Scientist: The target is a BON domain-containing protein from the Pseudomonas syringae group: MGLDNLLVIRSKVDIQDIKRLIEEALARSSELDPTRIRICADGDQVKLEGTVHRWRERKAVEHIAWAVPGVKHVENHLLIT

The starting antibody Fv, numbered sequentially along each chain (HC and LC), is: VH: QVQLVQSGGGVVQPGRSLKLSCLASGYSIEDYHMNWVKQRPGRGLEWIGRIKKHSGKTHYNQDFKDRFTISRDKSKNTLYLQMNSLRPEDTAVYYCARLVLNNLSDWGQGTLVTVSS VL: DIQMTQSPSTLSASVGDRVTITCKASENINQFLSWYQQKPGKAPKLLIYGANSLQTGVPSRFSGSGSGTDFTLTISSLQPDDFATYYCGQESSTSGTFGQGTKVEVK

Structure prediction before any mutation:
């Protein structure tokens, strides 16, 4: 009775989404330092915005986004500076 | 669950040294940039510095780089702040915090350091 | 170093009020601005990141806007739990800075 109600309340507070999964994967990357990258997600549609320094980094960010379960489309708007 | 548990504070005399600890759980300490933040009583937040993910390279606020050193121990999953030549103005609460992309999403509970004769 | 300037420093408000706090960066930081809440004796808590993204578990009455150098935190209808000090902050790969804080207190 009480335990089931507490579990329902807790699950509402900490629901994971695609945006957060991508953010954490980028944050722990050994090759990327993504302080100027923004992830925009609308359901399974993802947009990557911001800047990277090299073409290889641009591709790495996109690869990480595609690797997250549930992602079905990625628009890469990252600029190289 | 990500959690940061701090220890190592206390009352010390000016000129002495103190080493603060920040134990991380829920992730490996080397996988994220880790930060230290100072807050004097009744004052705002002041960034001390960070140790970068993977490389372990450190960066400091200019005000602290002569006396404060950030390090980590991967085997203990612990972040450290070594504070040397302590002064009364170092009296503060010290926080550790994890950087995720461009924000400090996870914070320790804070450790009080009091520098007094 | 990037400087962050908040206004006002102190704000007196009543439950139900719309509260607006501003933060100005000394140079363009695009949208890479965060807002933190801190209650006495507690660690800061991330509210908003990327100028307008709500952190998990943060009530929807909190919102953020702005880009470039000018940013705003809005509380649409102040609740008793919202009396606290608010900080803006920005992080780069090599540094971080906070605004000086805005204390929201009971009118």
């Amino acid at each position: 009775m009480g335990l089931d109600n507490l579990l329902v309340i807790r699950s509402k507070v900490d629901i994971q989404d695609i945006k957060r999964l991508i953010e954490e994967a980028l944050a722990r990357s050994s090759e990327l330092d993504p302080t100027r990258i923004r992830i925009c997600a609308d359901g399974d549609q993802v947009k990557l915005e911001g800047t990277v320094h090299r073409w290889r980094e641009r591709k790495a960010v996109e690869h990480i986004a595609w690797a997250v379960p549930g992602v079905k489309h990625v628009e890469n708007h990252l600029l190289i500076t | 669950q990500v959690q940061l548990v701090q220890s190592g504070g206390g009352v010390v005399q000016p000129g002495r040294s103190l080493k603060l600890s920040c134990l991380a759980s829920g992730y490996s300490i080397e996988d994220y940039h880790m930060n230290w933040v100072k807050q004097r009583p009744g004052r705002g937040l002041e960034w001390i510095g960070r140790i970068k993910k993977h490389s372990g390279k450190t960066h400091y606020n200019q005000d602290f780089k002569d006396r404060f050193t950030i390090s980590r121990d991967k085997s203990k999953n612990t972040l450290y702040l070594q504070m040397n030549s302590l002064r009364p103005e170092d009296t503060a609460v010290y926080y550790c915090a994890r950087l995720v992309l461009n924000n400090l999403s996870d914070w320790g509970q804070g450790t009080l350091v009091t520098v007094s004769s | 170093d990037i400087q962050m300037t908040q206004s006002p420093s102190t704000l007196s408000a009543s439950v139900g009020d719309r509260v607006t706090i501003t933060c100005k960066a000394s140079e363009n930081i695009n949208q890479f601005l965060s807002w933190y809440q801190q209650k006495p004796g507690k660690a800061p808590k991330l509210l908003i990141y990327g100028a307008n993204s709500l952190q998990t578990g943060v009530p929807s009455r909190f919102s953020g806007s702005g880009s470039g150098t000018d940013f705003t935190l809005t509380i649409s209808s102040l609740q008793p739990d919202d009396f606290a000090t608010y900080y803006c902050g920005q992080e780069s790969s090599t540094s971080g800075t906070f605004g000086q804080g805005t204390k929201v207190e009971v009118k």

Colleague: All structures here, and all verdicts on whether binding rises, falls or holds, are computed rather than measured.

Scientist: HC L101 in CDR-H3 rests against target E23, L26, A27 and P34. Would you expect L101N to help engagement?

Colleague: No, it should hinder it greatly, and no reliable pose emerges. A polar amide probably suits this largely nonpolar patch poorly.

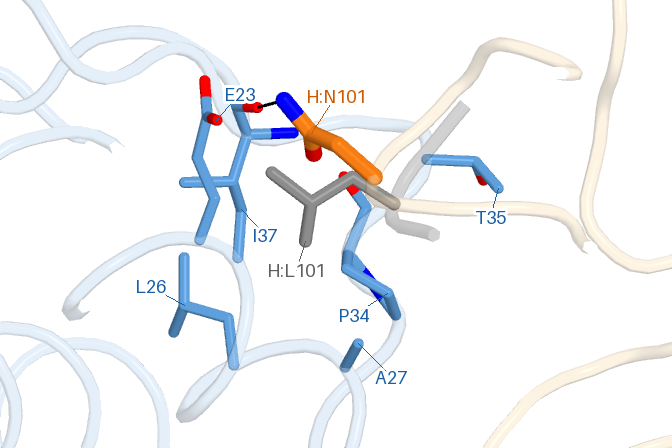
HC L101N near target L26, A27 and P34, with the old side chain gray, the new orange and target residues blue. Only one of the repeated predictions is pictured each time, with dashes for its possible hydrogen bonds; the text follows the consensus of the predictions, so the two can differ.

Scientist: How does HC L101F, on that same patch, compare with the best design so far?

Colleague: About equally in the prediction, so leucine stays. The ring keeps E23, L26 and P34 but loses A27. Nearby packing gains may offset lost hydrogen bonds to the target's R28 and T35 backbone.

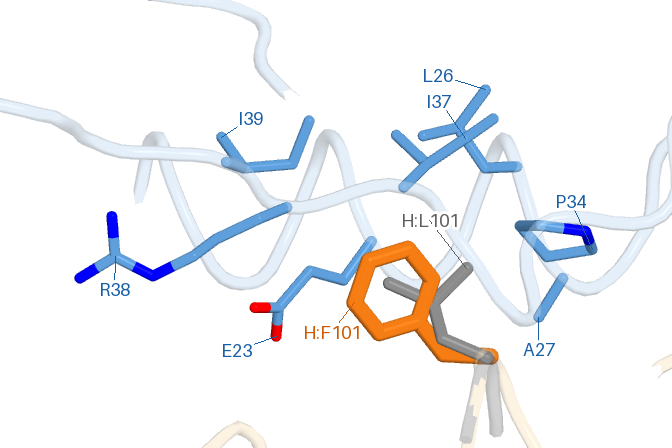
HC L101F near target E23, L26 and P34.

Scientist: HC K53 in CDR-H2 hydrogen-bonds to the backbone of target L26, A27, S29 and L32, and the LC E91 backbone bonds to target R36. Would HC K53L + LC E91D leave binding unaffected?

Colleague: No, predicted binding drops sharply, with no dependable pose. Lysine probably caps the target helix's exposed carbonyls, which leucine cannot do, though either substitution could be responsible.

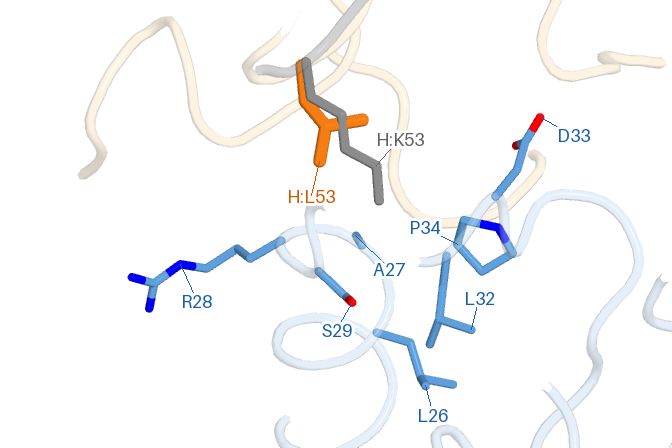
HC K53L near target L26, A27, S29 and L32.

Scientist: LC F32 in CDR-L1 lies against target R36 and I37. Should HC L101F + LC F32Y help?

Colleague: No, it should hurt badly, and the pose is uncertain. L101F alone was tolerated, which implicates the added hydroxyl or the combined bulk.

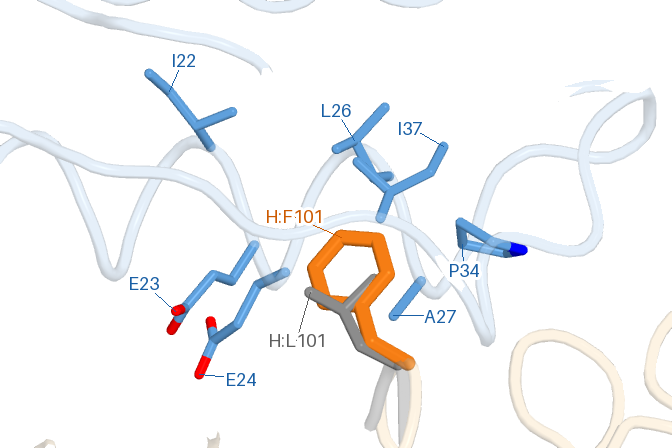
HC L101F laid onto the earlier pose, near target L26 and P34.

Scientist: HC N102 touches target T35 and bonds to its backbone, while LC N30 has no lasting contact. How does HC N102R + LC N30D fare?

Colleague: Far worse in the prediction, without a trustworthy pose. A long, positive arginine may fit poorly near target R36, but this step doesn't separate the substitutions.

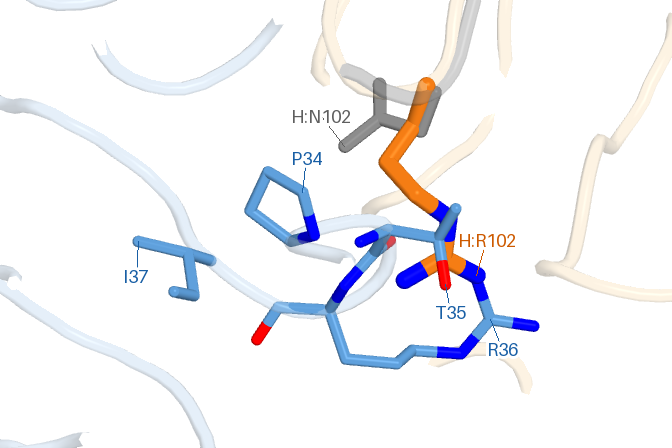
HC N102R laid onto the earlier pose, near target T35 and R36.

Scientist: HC D31 in CDR-H1 only grazes target A27 and R28, and LC G50 in CDR-L2 has no regular partner. Is binding indifferent to HC D31W + LC G50P?

Colleague: No, it is predicted to rise, and both are kept. Tryptophan lies against target R28 and proline against R38. HC Y32 gains a hydrogen bond to R28, although LC Y49 loses its bond to target E23. Covering the arginines with rings plausibly helps, but neither substitution can claim sole credit.

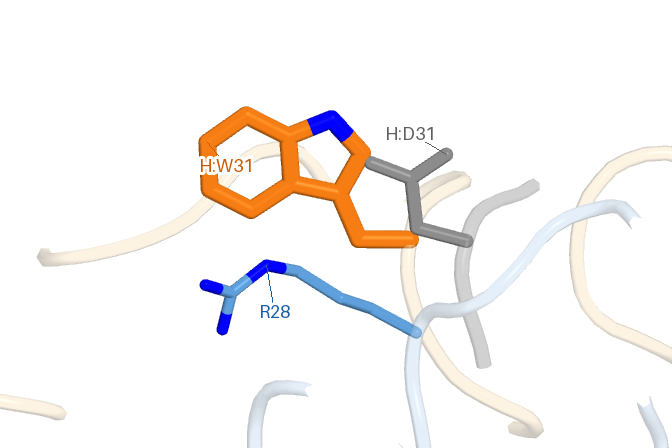
HC D31W beside target R28.

Scientist: Would you expect LC F32D, replacing the ring on target R36 and I37, to help?

Colleague: No, it should hinder engagement. Aspartate forms a salt bridge with target R38 but gives up that packing, and LC N52 loses its hydrogen bond to R38. The ring seems worth more than the charge.

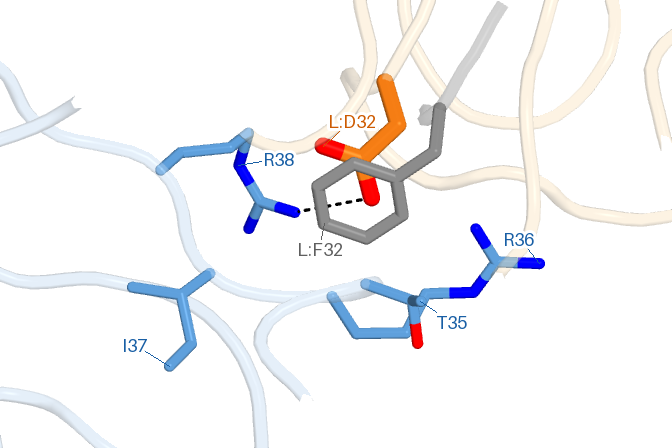
LC F32D near target R36, I37 and R38.

Scientist: HC R98 in CDR-H3 forms a salt bridge with target E24 but sits near the like-charged R20. How does R98E compare?

Colleague: It is predicted to be far worse, with no convincing pose. Repulsion from E24 probably outweighs any attraction to R20.

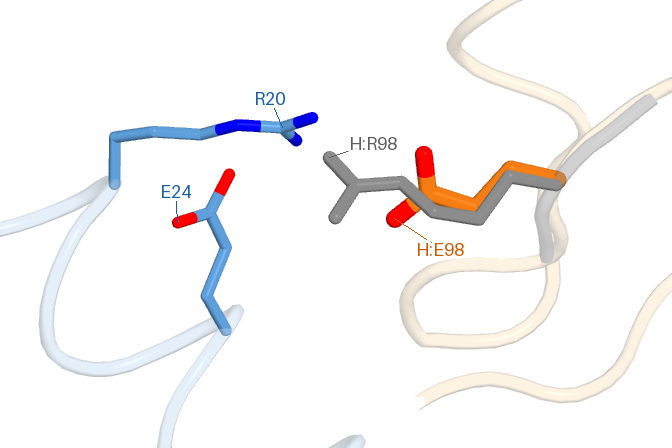
HC R98E laid onto the earlier pose, near target R20 and E24.

Scientist: HC N103 has no steady partner, and LC N52 hydrogen-bonds to target R38. Would HC N103K + LC N52D leave binding unchanged?

Colleague: No, computed binding rises, and both carry forward. Lysine forms a salt bridge with target E23, and aspartate with R38. Matching charges without sacrificing packing probably explains it, though their separate shares are unknown.

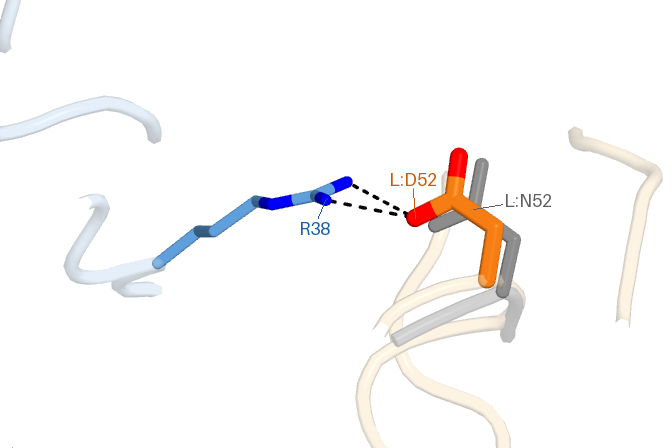
LC N52D beside target R38.

Scientist: HC L101 still touches target E23, L26, A27 and P34. Should L101M help?

Colleague: No, predicted engagement seems unaffected, so leucine stays. Methionine trades A27 for I37, and its flexible, nonpolar chain apparently fills the patch comparably.

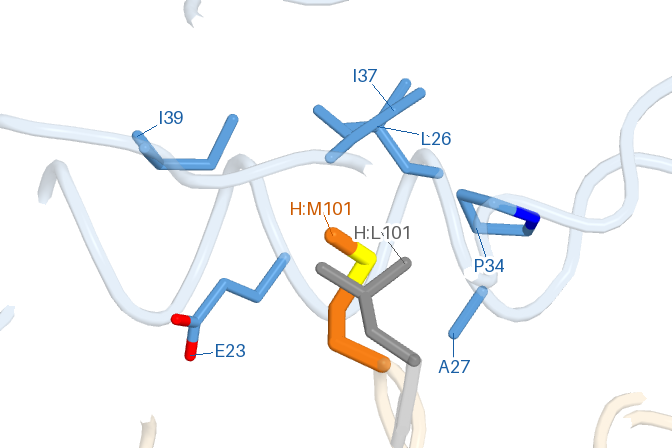
HC L101M near target L26, P34 and I37.

Scientist: How does HC L101F fare on that patch in the best design so far?

Colleague: Far worse in this prediction, with no reliable pose, although the starting design tolerated it. The intervening substitutions may leave less room for a rigid ring, but the contacts don't settle that.

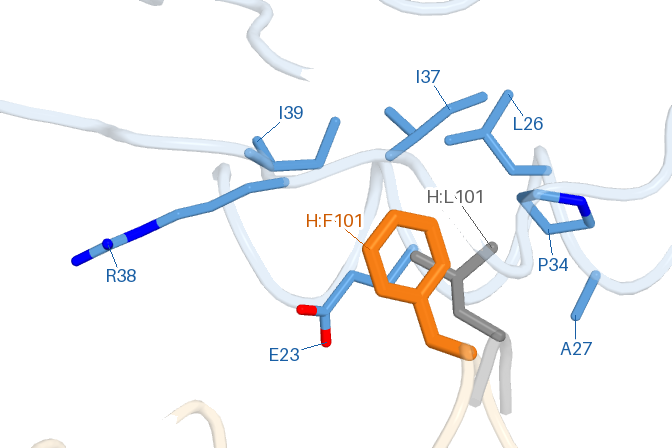
HC L101F near target L26, A27 and P34.

Scientist: LC S53 in CDR-L2 hydrogen-bonds to target K19. Is it true that S53D leaves binding unaffected?

Colleague: Yes, essentially unaffected as modelled, so serine stays. A salt bridge replaces the hydrogen bond, perhaps gaining only enough to pay for stripping water from the charges.

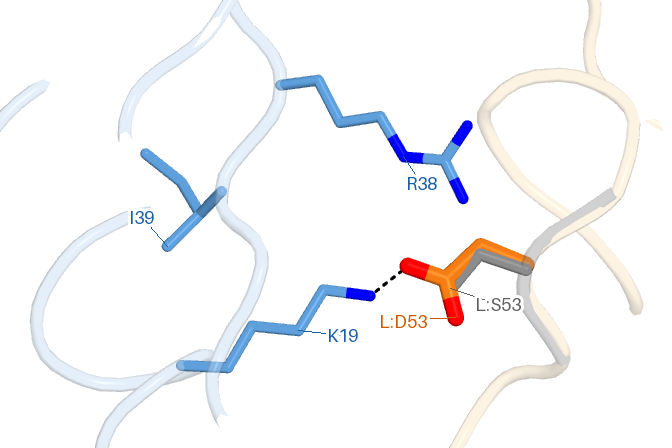
LC S53D near target K19.

Scientist: LC N30 in CDR-L1 now hydrogen-bonds to target R36. Would you expect N30D alone to help?

Colleague: Yes, it should help, and it is kept. Aspartate makes a salt bridge with R36, adding charge attraction with little change in shape. That points to HC N102R in the earlier pairing, though the background differed.

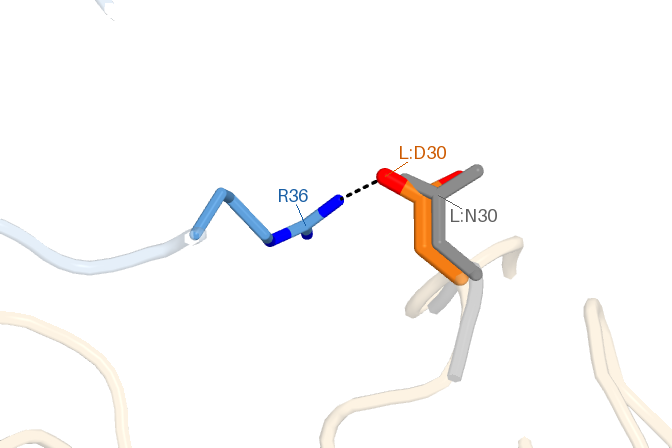
LC N30D beside target R36.

Scientist: HC K53 bonds to the backbone of target A27, S29 and L32, and HC R98 pairs with target E24. How does HC K53Y + R98H compare?

Colleague: The prediction is far worse, and the pose is doubtful. Tyrosine cannot mimic lysine's charged tip, and histidine is shorter than arginine and mostly neutral. Either loss might suffice.

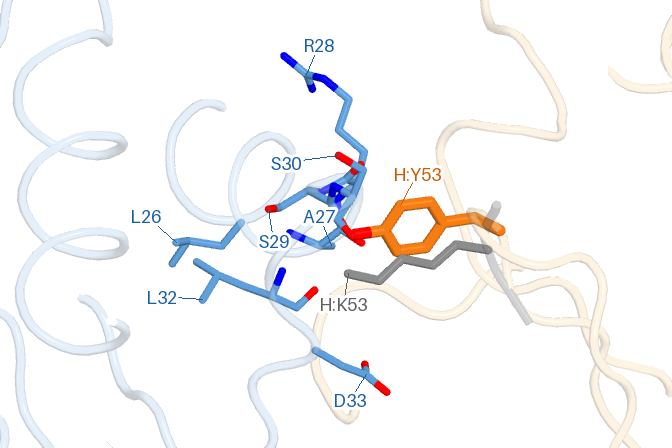
HC K53Y laid onto the earlier pose, near target A27, S29 and L32.

Scientist: Would HC K53M + LC S53Y, altering the contacts with that backbone and target K19, leave binding intact?

Colleague: No, predicted binding falls steeply, with no credible pose. Methionine has lysine's reach but cannot donate hydrogen bonds. The bulky tyrosine may contribute too.

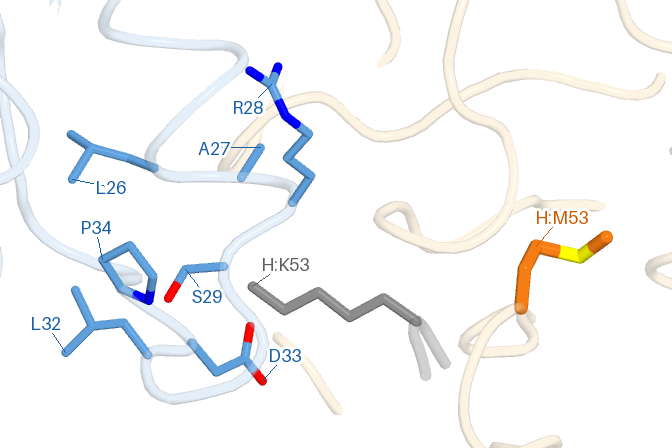
HC K53M laid onto the earlier pose, near target A27, S29 and L32.

Scientist: LC I29 only brushes target R36. Should HC R98M + LC I29L help, given that R98 pairs with target E24?

Colleague: No, it should hinder engagement greatly. Methionine finds no stable partner, HC Y32 loses target E24, and HC L101 loses A27. LC L29 still just brushes R36, so the missing salt bridge is the likelier cause.

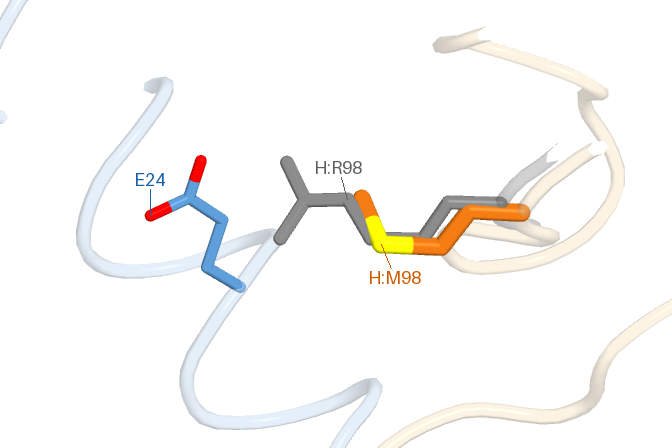
HC R98M near target E24.

Scientist: HC N102 touches target T35 and bonds to its backbone. How does N102T fare?

Colleague: Better in the prediction, so it is kept. Threonine still touches T35 without the hydrogen bond, while LC D30 and F32 gain packing on target R36 and R38, respectively. A compact side chain may let the light chain settle closer.

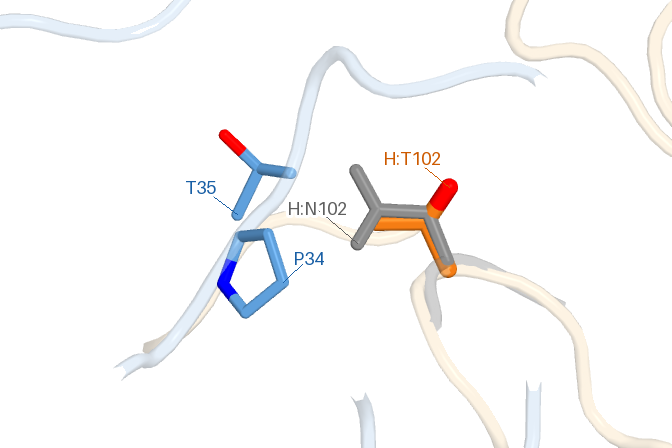
HC N102T near target P34 and T35.

Scientist: Which design comes out best overall?

Colleague: The one with HC D31W + N102T + N103K and LC N30D + G50P + N52D. Its predicted binding is far better than the starting design's, with a confidently modelled interface: VH: QVQLVQSGGGVVQPGRSLKLSCLASGYSIEWYHMNWVKQRPGRGLEWIGRIKKHSGKTHYNQDFKDRFTISRDKSKNTLYLQMNSLRPEDTAVYYCARLVLTKLSDWGQGTLVTVSS VL: DIQMTQSPSTLSASVGDRVTITCKASENIDQFLSWYQQKPGKAPKLLIYPADSLQTGVPSRFSGSGSGTDFTLTISSLQPDDFATYYCGQESSTSGTFGQGTKVEVK

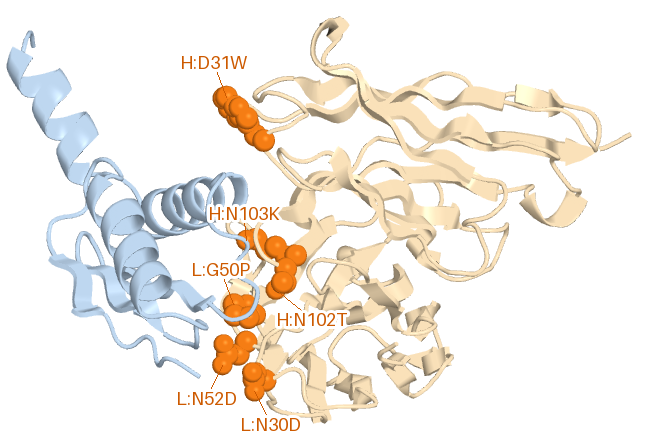
The final complex, with the target pale blue, the binder pale orange and substituted side chains as orange spheres.

Scientist: What does this target want from a binder?

Colleague: The predictions favor matched charges around a nonpolar center. Keep leucine or methionine at HC 101 against target L26, and compact threonine at HC 102 against T35. Place HC R98 and K103 opposite target E24 and E23, and LC D30 and D52 opposite R36 and R38. Keep HC K53 at the helix end, though its replacements only came in pairs. HC H33 and K52 hold target D33 but were never varied. Rings suit the target's arginines: HC W31 and Y32 on R28, and LC F32 and P50 around R38.

The predictions argue against asparagine or phenylalanine at HC 101, removing the positive charge at HC 98 or 53, and probably arginine at HC 102. Nor is every salt bridge a predicted gain: one adds nothing clear at LC 53, and one at LC 32 fails to make up for the lost ring.